# A minibinder on the surface of a HicB family antitoxin

The surface covered by this binder ran from a helical stretch of the target, through a short loop, onto neighboring strands. It mixed hydrophobic side chains with charged ones and offered exposed backbone for hydrogen bonding. The target was a HicB family antitoxin from a type II toxin-antitoxin system of Bacteroidota, and the binder was a helical miniprotein of 94 residues.

Target sequence: MSQINADIKLWLIHFQDENGIHFIHSPHLDLTGYGKSIEEAKASFEIAIQDFLEYTLENQTLEDVLTDLGWILKKNTNEILTPGITTVIKNNEFLSEIFDKYPVNSYHEVFDVPIFV

Starting binder: SLYNYLKEEYGDEVDEFVKEFGLNKPVDEEKLKKVKAFIALFLAHVFPISVTPESNKDIGEKLLKKIAKNKKPGSLTAEDVLEVIAEEIKKANQ

This is the structural model for those sequences.
Amino acid sequence: MSQINADIKLWLIHFQDENGIHFIHSPHLDLTGYGKSIEEAKASFEIAIQDFLEYTLENQTLEDVLTDLGWILKKNTNEILTPGITTVIKNNEFLSEIFDKYPVNSYHEVFDVPIFV
Amino acid sequence: SLYNYLKEEYGDEVDEFVKEFGLNKPVDEEKLKKVKAFIALFLAHVFPISVTPESNKDIGEKLLKKIAKNKKPGSLTAEDVLEVIAEEIKKANQ
Repeated sequence: MSQINADIKLWLIHFQDENGIHFIHSPHLDLTGYGKSIEEAKASFEIAIQDFLEYTLENQTLEDVLTDLGWILKKNTNEILTPGITTVIKNNEFLSEIFDKYPVNSYHEVFDVPIFV
Repeated sequence: SLYNYLKEEYGDEVDEFVKEFGLNKPVDEEKLKKVKAFIALFLAHVFPISVTPESNKDIGEKLLKKIAKNKKPGSLTAEDVLEVIAEEIKKANQ
């Protein structure tokens, strides 16, 4: 089994709730980190994404989970396409309330991810 | 134009959204929340434009105006959604 390290650029959002808790959320992966500061929330998200990858790679379910989330995996070109916005809304129903209540900031971050081919 | 660019690049995705959530039928409060979320996510993801509760409220008001003007009572078209997106992008870029 061969392993390829890929840089995956994730779209992330940040918001802070009424209790001062910071959230980092990946709409494409439906993964969330949180904490009492933005730094703590980012650290929590790092753990969440590493746990997600470790679990799905150990169980050989990563492709199935990504496909269920709406990712498109083009094996002939090794392209990985993110889910469309319609799918994101269906998978992240809480976001409509978040946009109504809190300022939401968007950014991208690159993660080095081992992928087996 | 910006509208024509958006229609060419994202029109199929907006059409899919309109069909999936039945916006050609009366848009109730739940559907309106979904359209607002679609536009907010589009702005945040495609153009990285920050979304605030105030801008989200303004988006909702623009959508309600479109709904009031449509010959099909209470509905929204893909063109309506694209027009609101274009307006918000223009505001952000001056």

Every structure and outcome here reflects how a computational model saw the interface, and none was measured in a laboratory.

At the start, the binder's first helix lay against target I85, T86, I89 and K90. Its second helix reached from the two isoleucines across to target W11 and F99, while the following loop and third helix met target residues F99 through V104. Each round mutated the incumbent, the best design so far, and was judged against it. Mutations always refer to the binder.

## The target loop and the hydrophobic center

Round 1 tried P53K. Binder P53, in the third helix, had nestled against target D100, K101, Y102 and P103. The mutation was predicted to diminish binding and was dropped. The lysine only grazed target K101 and P103, and the backbone hydrogen bond from binder A44 to target S106 disappeared. A flexible, charged chain probably fitted this bend less well than proline's compact ring.

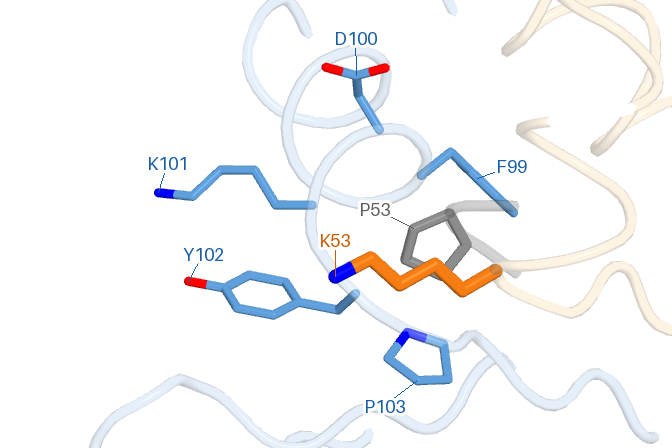
P53K is shown beside target F99 through P103, with the old side chain in gray, the new one in orange and target residues in blue. These views use one predicted model apiece and draw its polar contacts as dashes; the discussion ignores those that don't recur across predictions.

Round 2, P53V/I89V, replaced the same proline along with the binder's own I89, a fourth-helix residue without steady target contact. This variant was expected to be a weaker binder. V53 reached target Y102 and P103 but not D100 or K101, and binder V89 made no lasting contact. That again suggested a preference for proline's shape, although the two mutations were not separated.

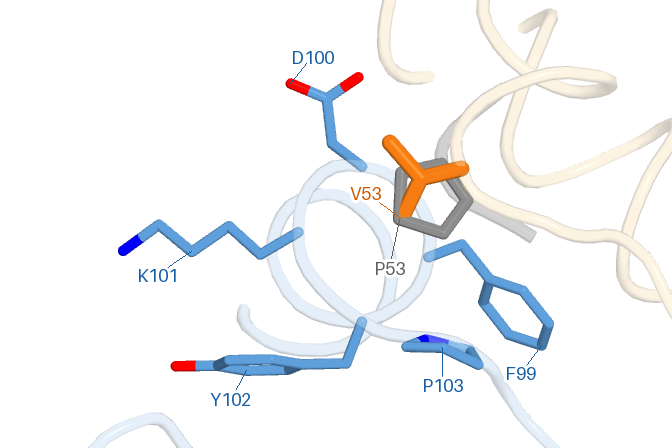
P53V is shown with target F99, D100, K101, Y102 and P103.

In round 3, L41K altered a second-helix leucine that touched target W11, I85, I89, L95 and F99. Predicted binding diminished sharply. The model could not place the binder with confidence, so no new contacts could be read. The likely cause was the cost of burying a charge, since lysine would have had to shed water among hydrophobic neighbors.

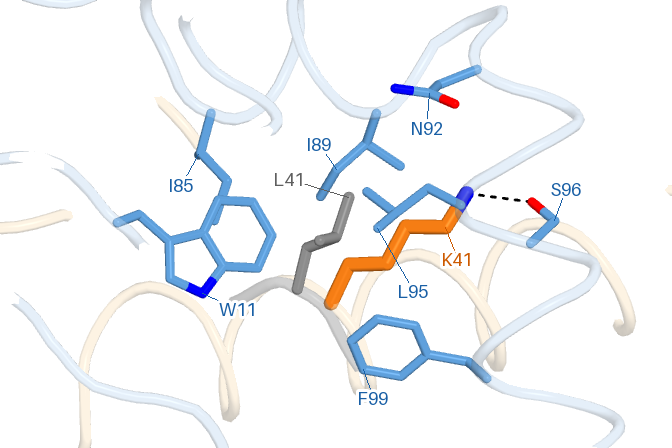
L41K is shown among target residues including W11, I85, I89, L95 and F99.

## The charged rim

Round 4 made K34R in the second helix, where the lysine had only brushed target I89 and E93. Predicted binding stayed about level, and the starting design remained the incumbent. The arginine formed a salt bridge with target E93. Such pairs often add little at an interface's edge, where water competes for both charges, and that may have applied here.

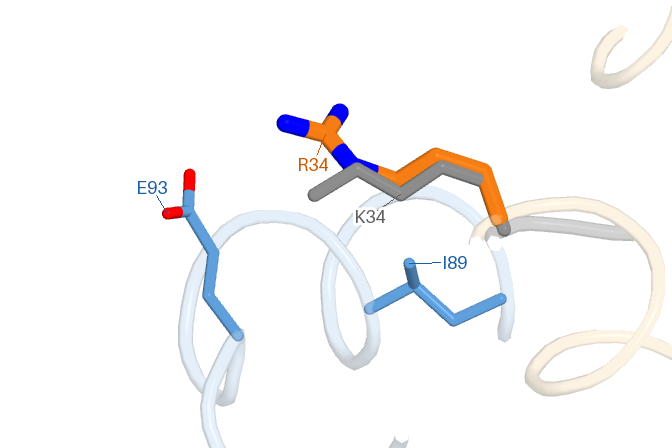
K34R is shown next to target I89 and E93.

Round 5 combined two mutations, E20D/N56K. Binder E20 had rested on target T86 and formed a salt bridge with K90, while binder N56 had touched target F99 and hydrogen-bonded to D100. The pair was expected to make a much weaker binder. The shorter D20 kept the salt bridge but lost the packing, and K56 bonded instead to the backbone of target F99 and Y102. The salt bridge between binder K36 and target D100 also vanished, as did some first-helix packing. Loosening at both sites plausibly mattered, but neither mutation could be blamed alone.

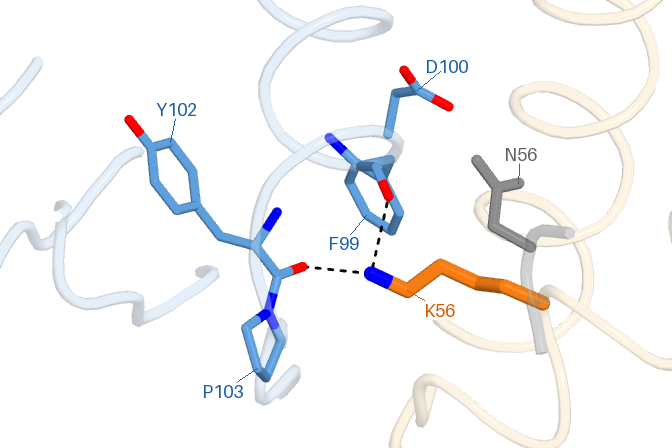
N56K is shown with target F99, D100, Y102 and P103.

## The target strand and the isoleucine patch

Round 6 tested F38I/V51E. Binder F38 had covered target I85 and I89, and binder V51 had leaned on target F99 while sharing a backbone hydrogen bond with V104. Together the mutations were predicted to diminish binding greatly, and no reliable arrangement of the complex emerged. Removing an aromatic ring, putting a charge beside target F99, or both could have been responsible.

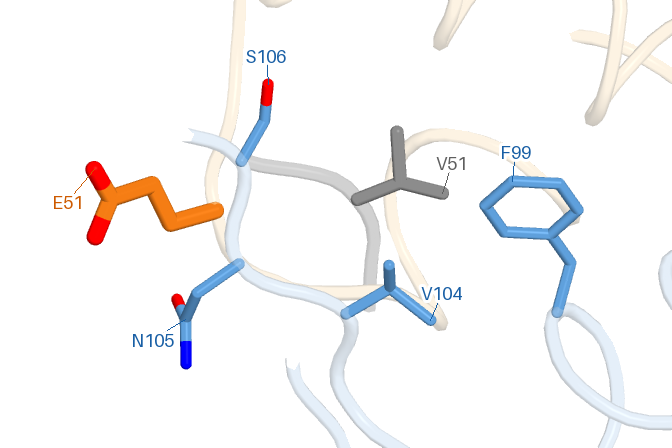
V51E is shown with the variant laid onto the earlier design's pose, near target F99, V104, N105 and S106.

Round 7 introduced A44Y at a second-helix alanine whose backbone hydrogen-bonded to target S106. The variant was expected to bind about as well as the incumbent and was not kept. Tyrosine made only glancing contact with that serine. Elsewhere, binder E13 and F17 lost contacts while F21, K33 and K34 gained some, so the changes may have canceled out.

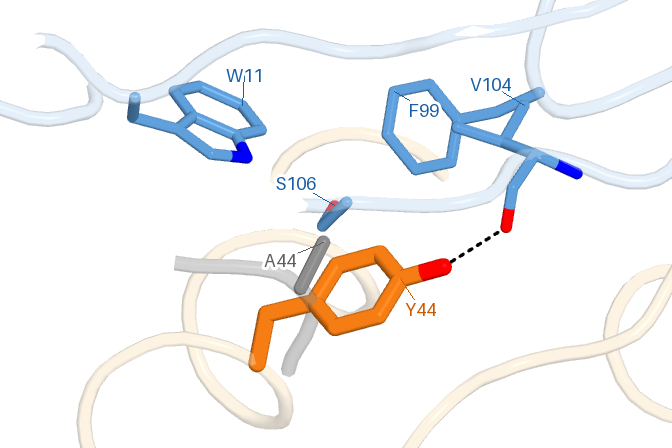
A44Y is shown with target W11, F99, V104 and S106.

S50P, in round 8, changed a binder loop residue that lightly touched target V104 and N105. It left predicted binding essentially unchanged and was set aside. Proline just skimmed target V104, suggesting that neither side chain contributed much there.

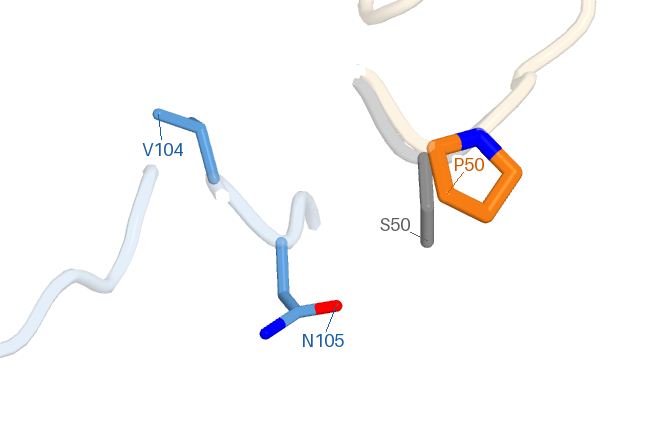
S50P is shown beside target V104 and N105.

Round 9 made V46Y in the second helix, where valine had no persistent contact with the target. The mutation was predicted to boost binding, and the variant became the incumbent. Y46 lay against target I85, joining binder F38, L41 and F42 around that side chain. The longer aromatic residue probably covered hydrophobic surface that valine could not reach, outweighing a lost contact between binder V51 and target F99.

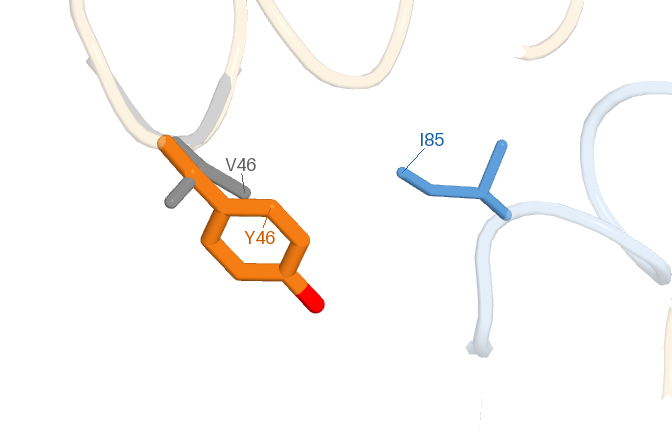
V46Y is shown with target I85.

## Target W11 and the binder's first helix

With Y46 carried forward, round 10 tried H45S on its neighbor, a histidine that rested against target W11. The result was expected to be a weaker binder. Serine scarcely reached target W11 and H108, and binder N56 no longer pressed against target F99. The small polar side chain seemed to leave too much of the tryptophan uncovered.

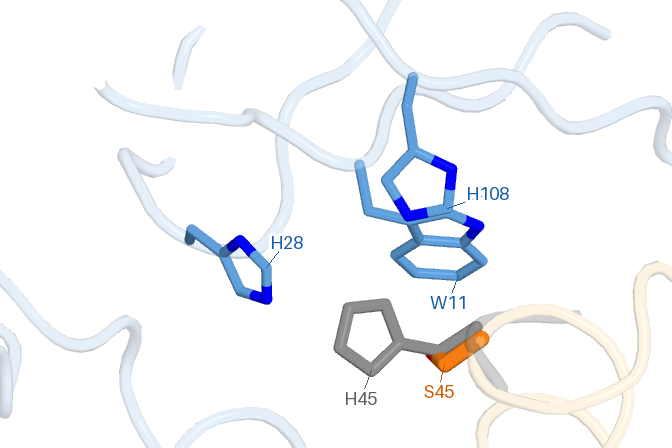
H45S is shown near target W11, H28 and H108.

Round 11 replaced the same histidine, the partner of target W11, through H45L. Binding was predicted to hold steady, so the incumbent stayed. Leucine preserved the tryptophan contact, binder P48 joined it, and binder L41 traded target W11 for P27. Binder S50 also gained a hydrogen bond to target N105. Bulk at position 45 apparently mattered more than histidine's polar atoms.

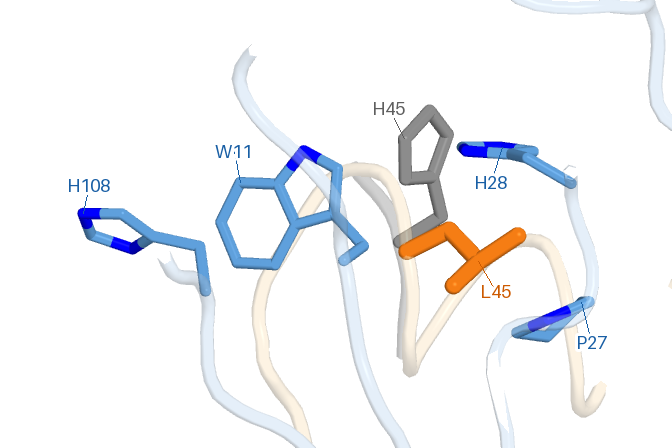
H45L is shown with target W11, P27, H28 and H108.

Round 12, F17L/F38K, changed two binder phenylalanines: F17 had touched target I89, and F38 both target I85 and I89. A far weaker binder was expected, and the model settled on no trustworthy pose. Lysine beside two isoleucines was a plausible cause. Both variants lacking F38 had now fared very poorly, though each carried a second mutation that could have contributed.

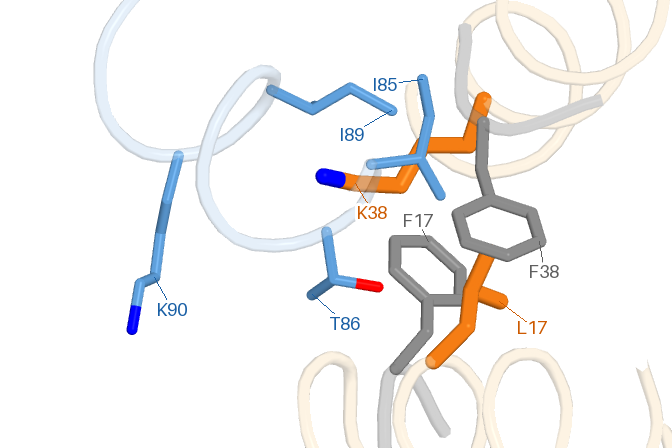
F17L and F38K are shown with target I85, T86, I89 and K90.

In round 13, H45F exchanged the histidine lying on target W11 for a larger ring. This was predicted neither to boost nor to diminish binding appreciably, and histidine was retained. F45 contacted target W11 and P27, and binder S50 and V51 each gained a contact, but binder L41 lost touch with the tryptophan. The variants at position 45 together suggested that covering target W11 was useful and that extra hydrophobicity added little.

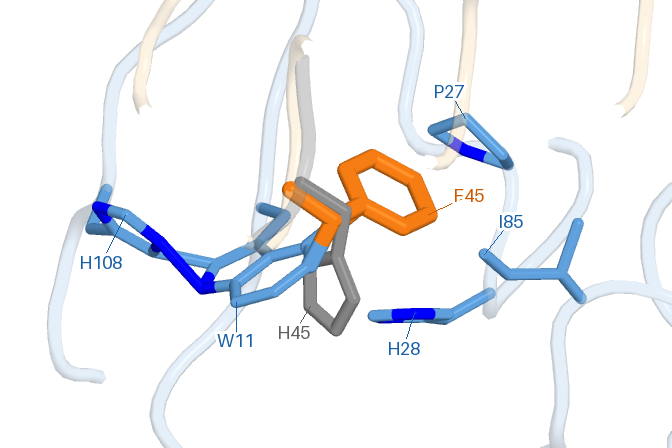
H45F is shown among target W11, P27, H28, I85 and H108.

Round 14 tested E20F/Y46N. Binder E20 had lain against target T86 and K90, pairing with the lysine's charge, and binder Y46 had covered target I85. The combination was predicted to diminish binding severely. F20 still touched both partners but could not form the salt bridge, and N46 made no stable target contact. Either loss might have explained the decline, which small gains at binder S50 and V51 did not offset.

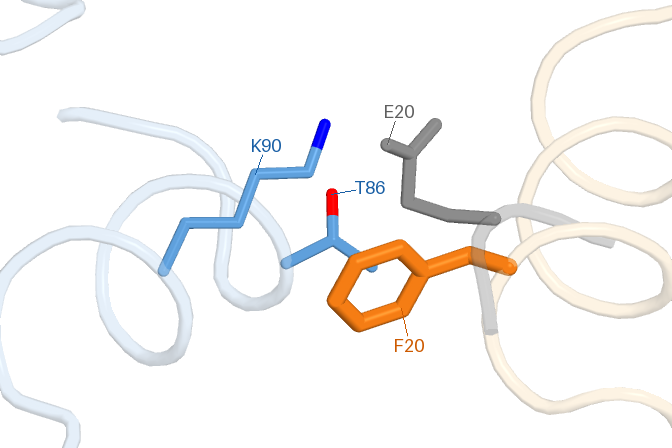
E20F is shown beside target T86 and K90.

## Around target F99

Round 15 introduced A44L/G60Y. Binder A44 had offered only its backbone hydrogen bond to target S106, and binder G60, in the third helix, had no steady partner on the target. This variant was expected to be a stronger binder and became the incumbent. L44 kept the hydrogen bond and settled against target F99, V104, N105 and S106. Binder S50 bonded to target N105, although binder A37 lost target S96 and binder L41 lost target I89 and L95.

Leucine may have filled a space that alanine left open and that tyrosine, tried on an earlier incumbent, had fitted poorly. Y60 formed no consistent target contact, but replacing a helical glycine can stabilize a fold, so the gain belonged to the pair.

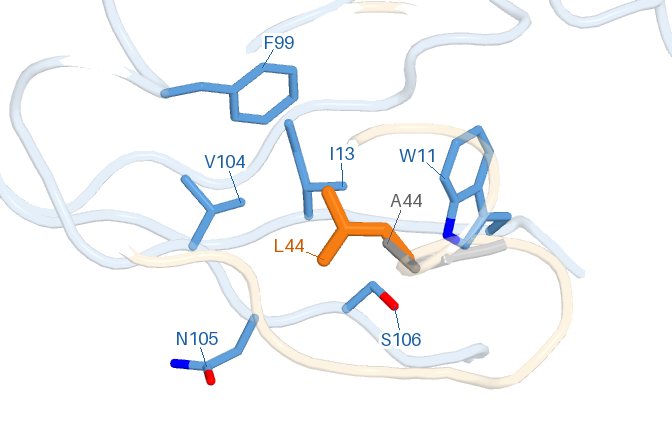
A44L is shown with target W11, I13, F99, V104, N105 and S106.

Round 16 made A37F at a second-helix alanine that by then only grazed target I89 and F99. Predicted binding was about the same, and the mutation was not adopted. The ring touched target I89, N92, L95, S96 and F99, and binder L41 and V51 gained contacts. However, binder F21 lost target K90 and binder L41 lost target W11. The added bulk may have rearranged the packing without improving it, but the contacts alone did not explain the flat result.

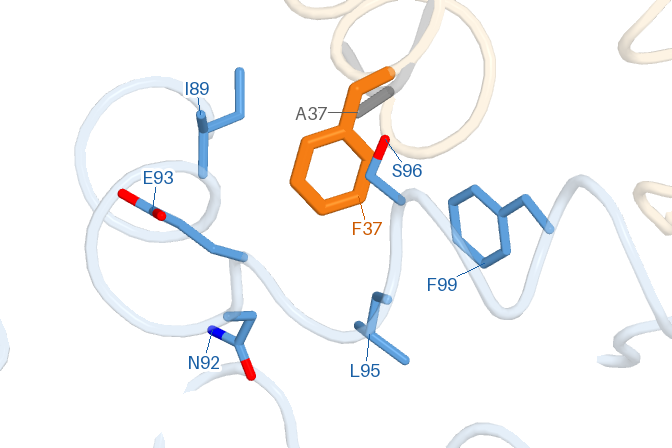
A37F is shown with target residues including I89, N92, L95, S96 and F99.

## The whole interface

The best design overall came from round 15. It carried A44L/V46Y/G60Y and was expected to be a much stronger binder than the starting design.

Final binder: SLYNYLKEEYGDEVDEFVKEFGLNKPVDEEKLKKVKAFIALFLLHYFPISVTPESNKDIYEKLLKKIAKNKKPGSLTAEDVLEVIAEEIKKANQ

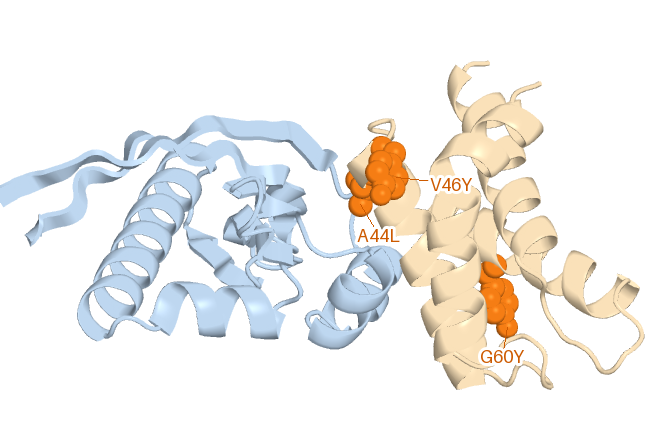
The final complex is shown with the target in pale blue, the binder in pale orange and the side chains that differ from the start as orange spheres.

The predictions favored a hydrophobic face on the binder's second helix, with F38, L41, F42 and Y46 gathered around target I85 and L41 also reaching target W11 and F99. Tyrosine at binder position 46 was the only gain traced to a single mutation. Leucine at 44, between target F99 and the adjacent strand, was favored together with Y60. Position 45 needed enough bulk to cover target W11, and histidine, leucine and phenylalanine served about equally.

Around that center, the predictions favored binder P53 against the target loop. The best design also kept binder F17 on target I89, E20 paired with target K90, V51 bonded to the backbone of target V104, and N56 bonded to target D100. These four binder residues, like F38, were mutated only in pairs, so their individual importance remained uncertain.

The clearest things to avoid were a charge at binder position 41, a small polar residue at 45 and the loss of proline at 53. Paired mutations also cautioned against charges at 38 and 51. An extra salt bridge at the rim, or an aromatic ring at 37 or 44, brought no predicted benefit.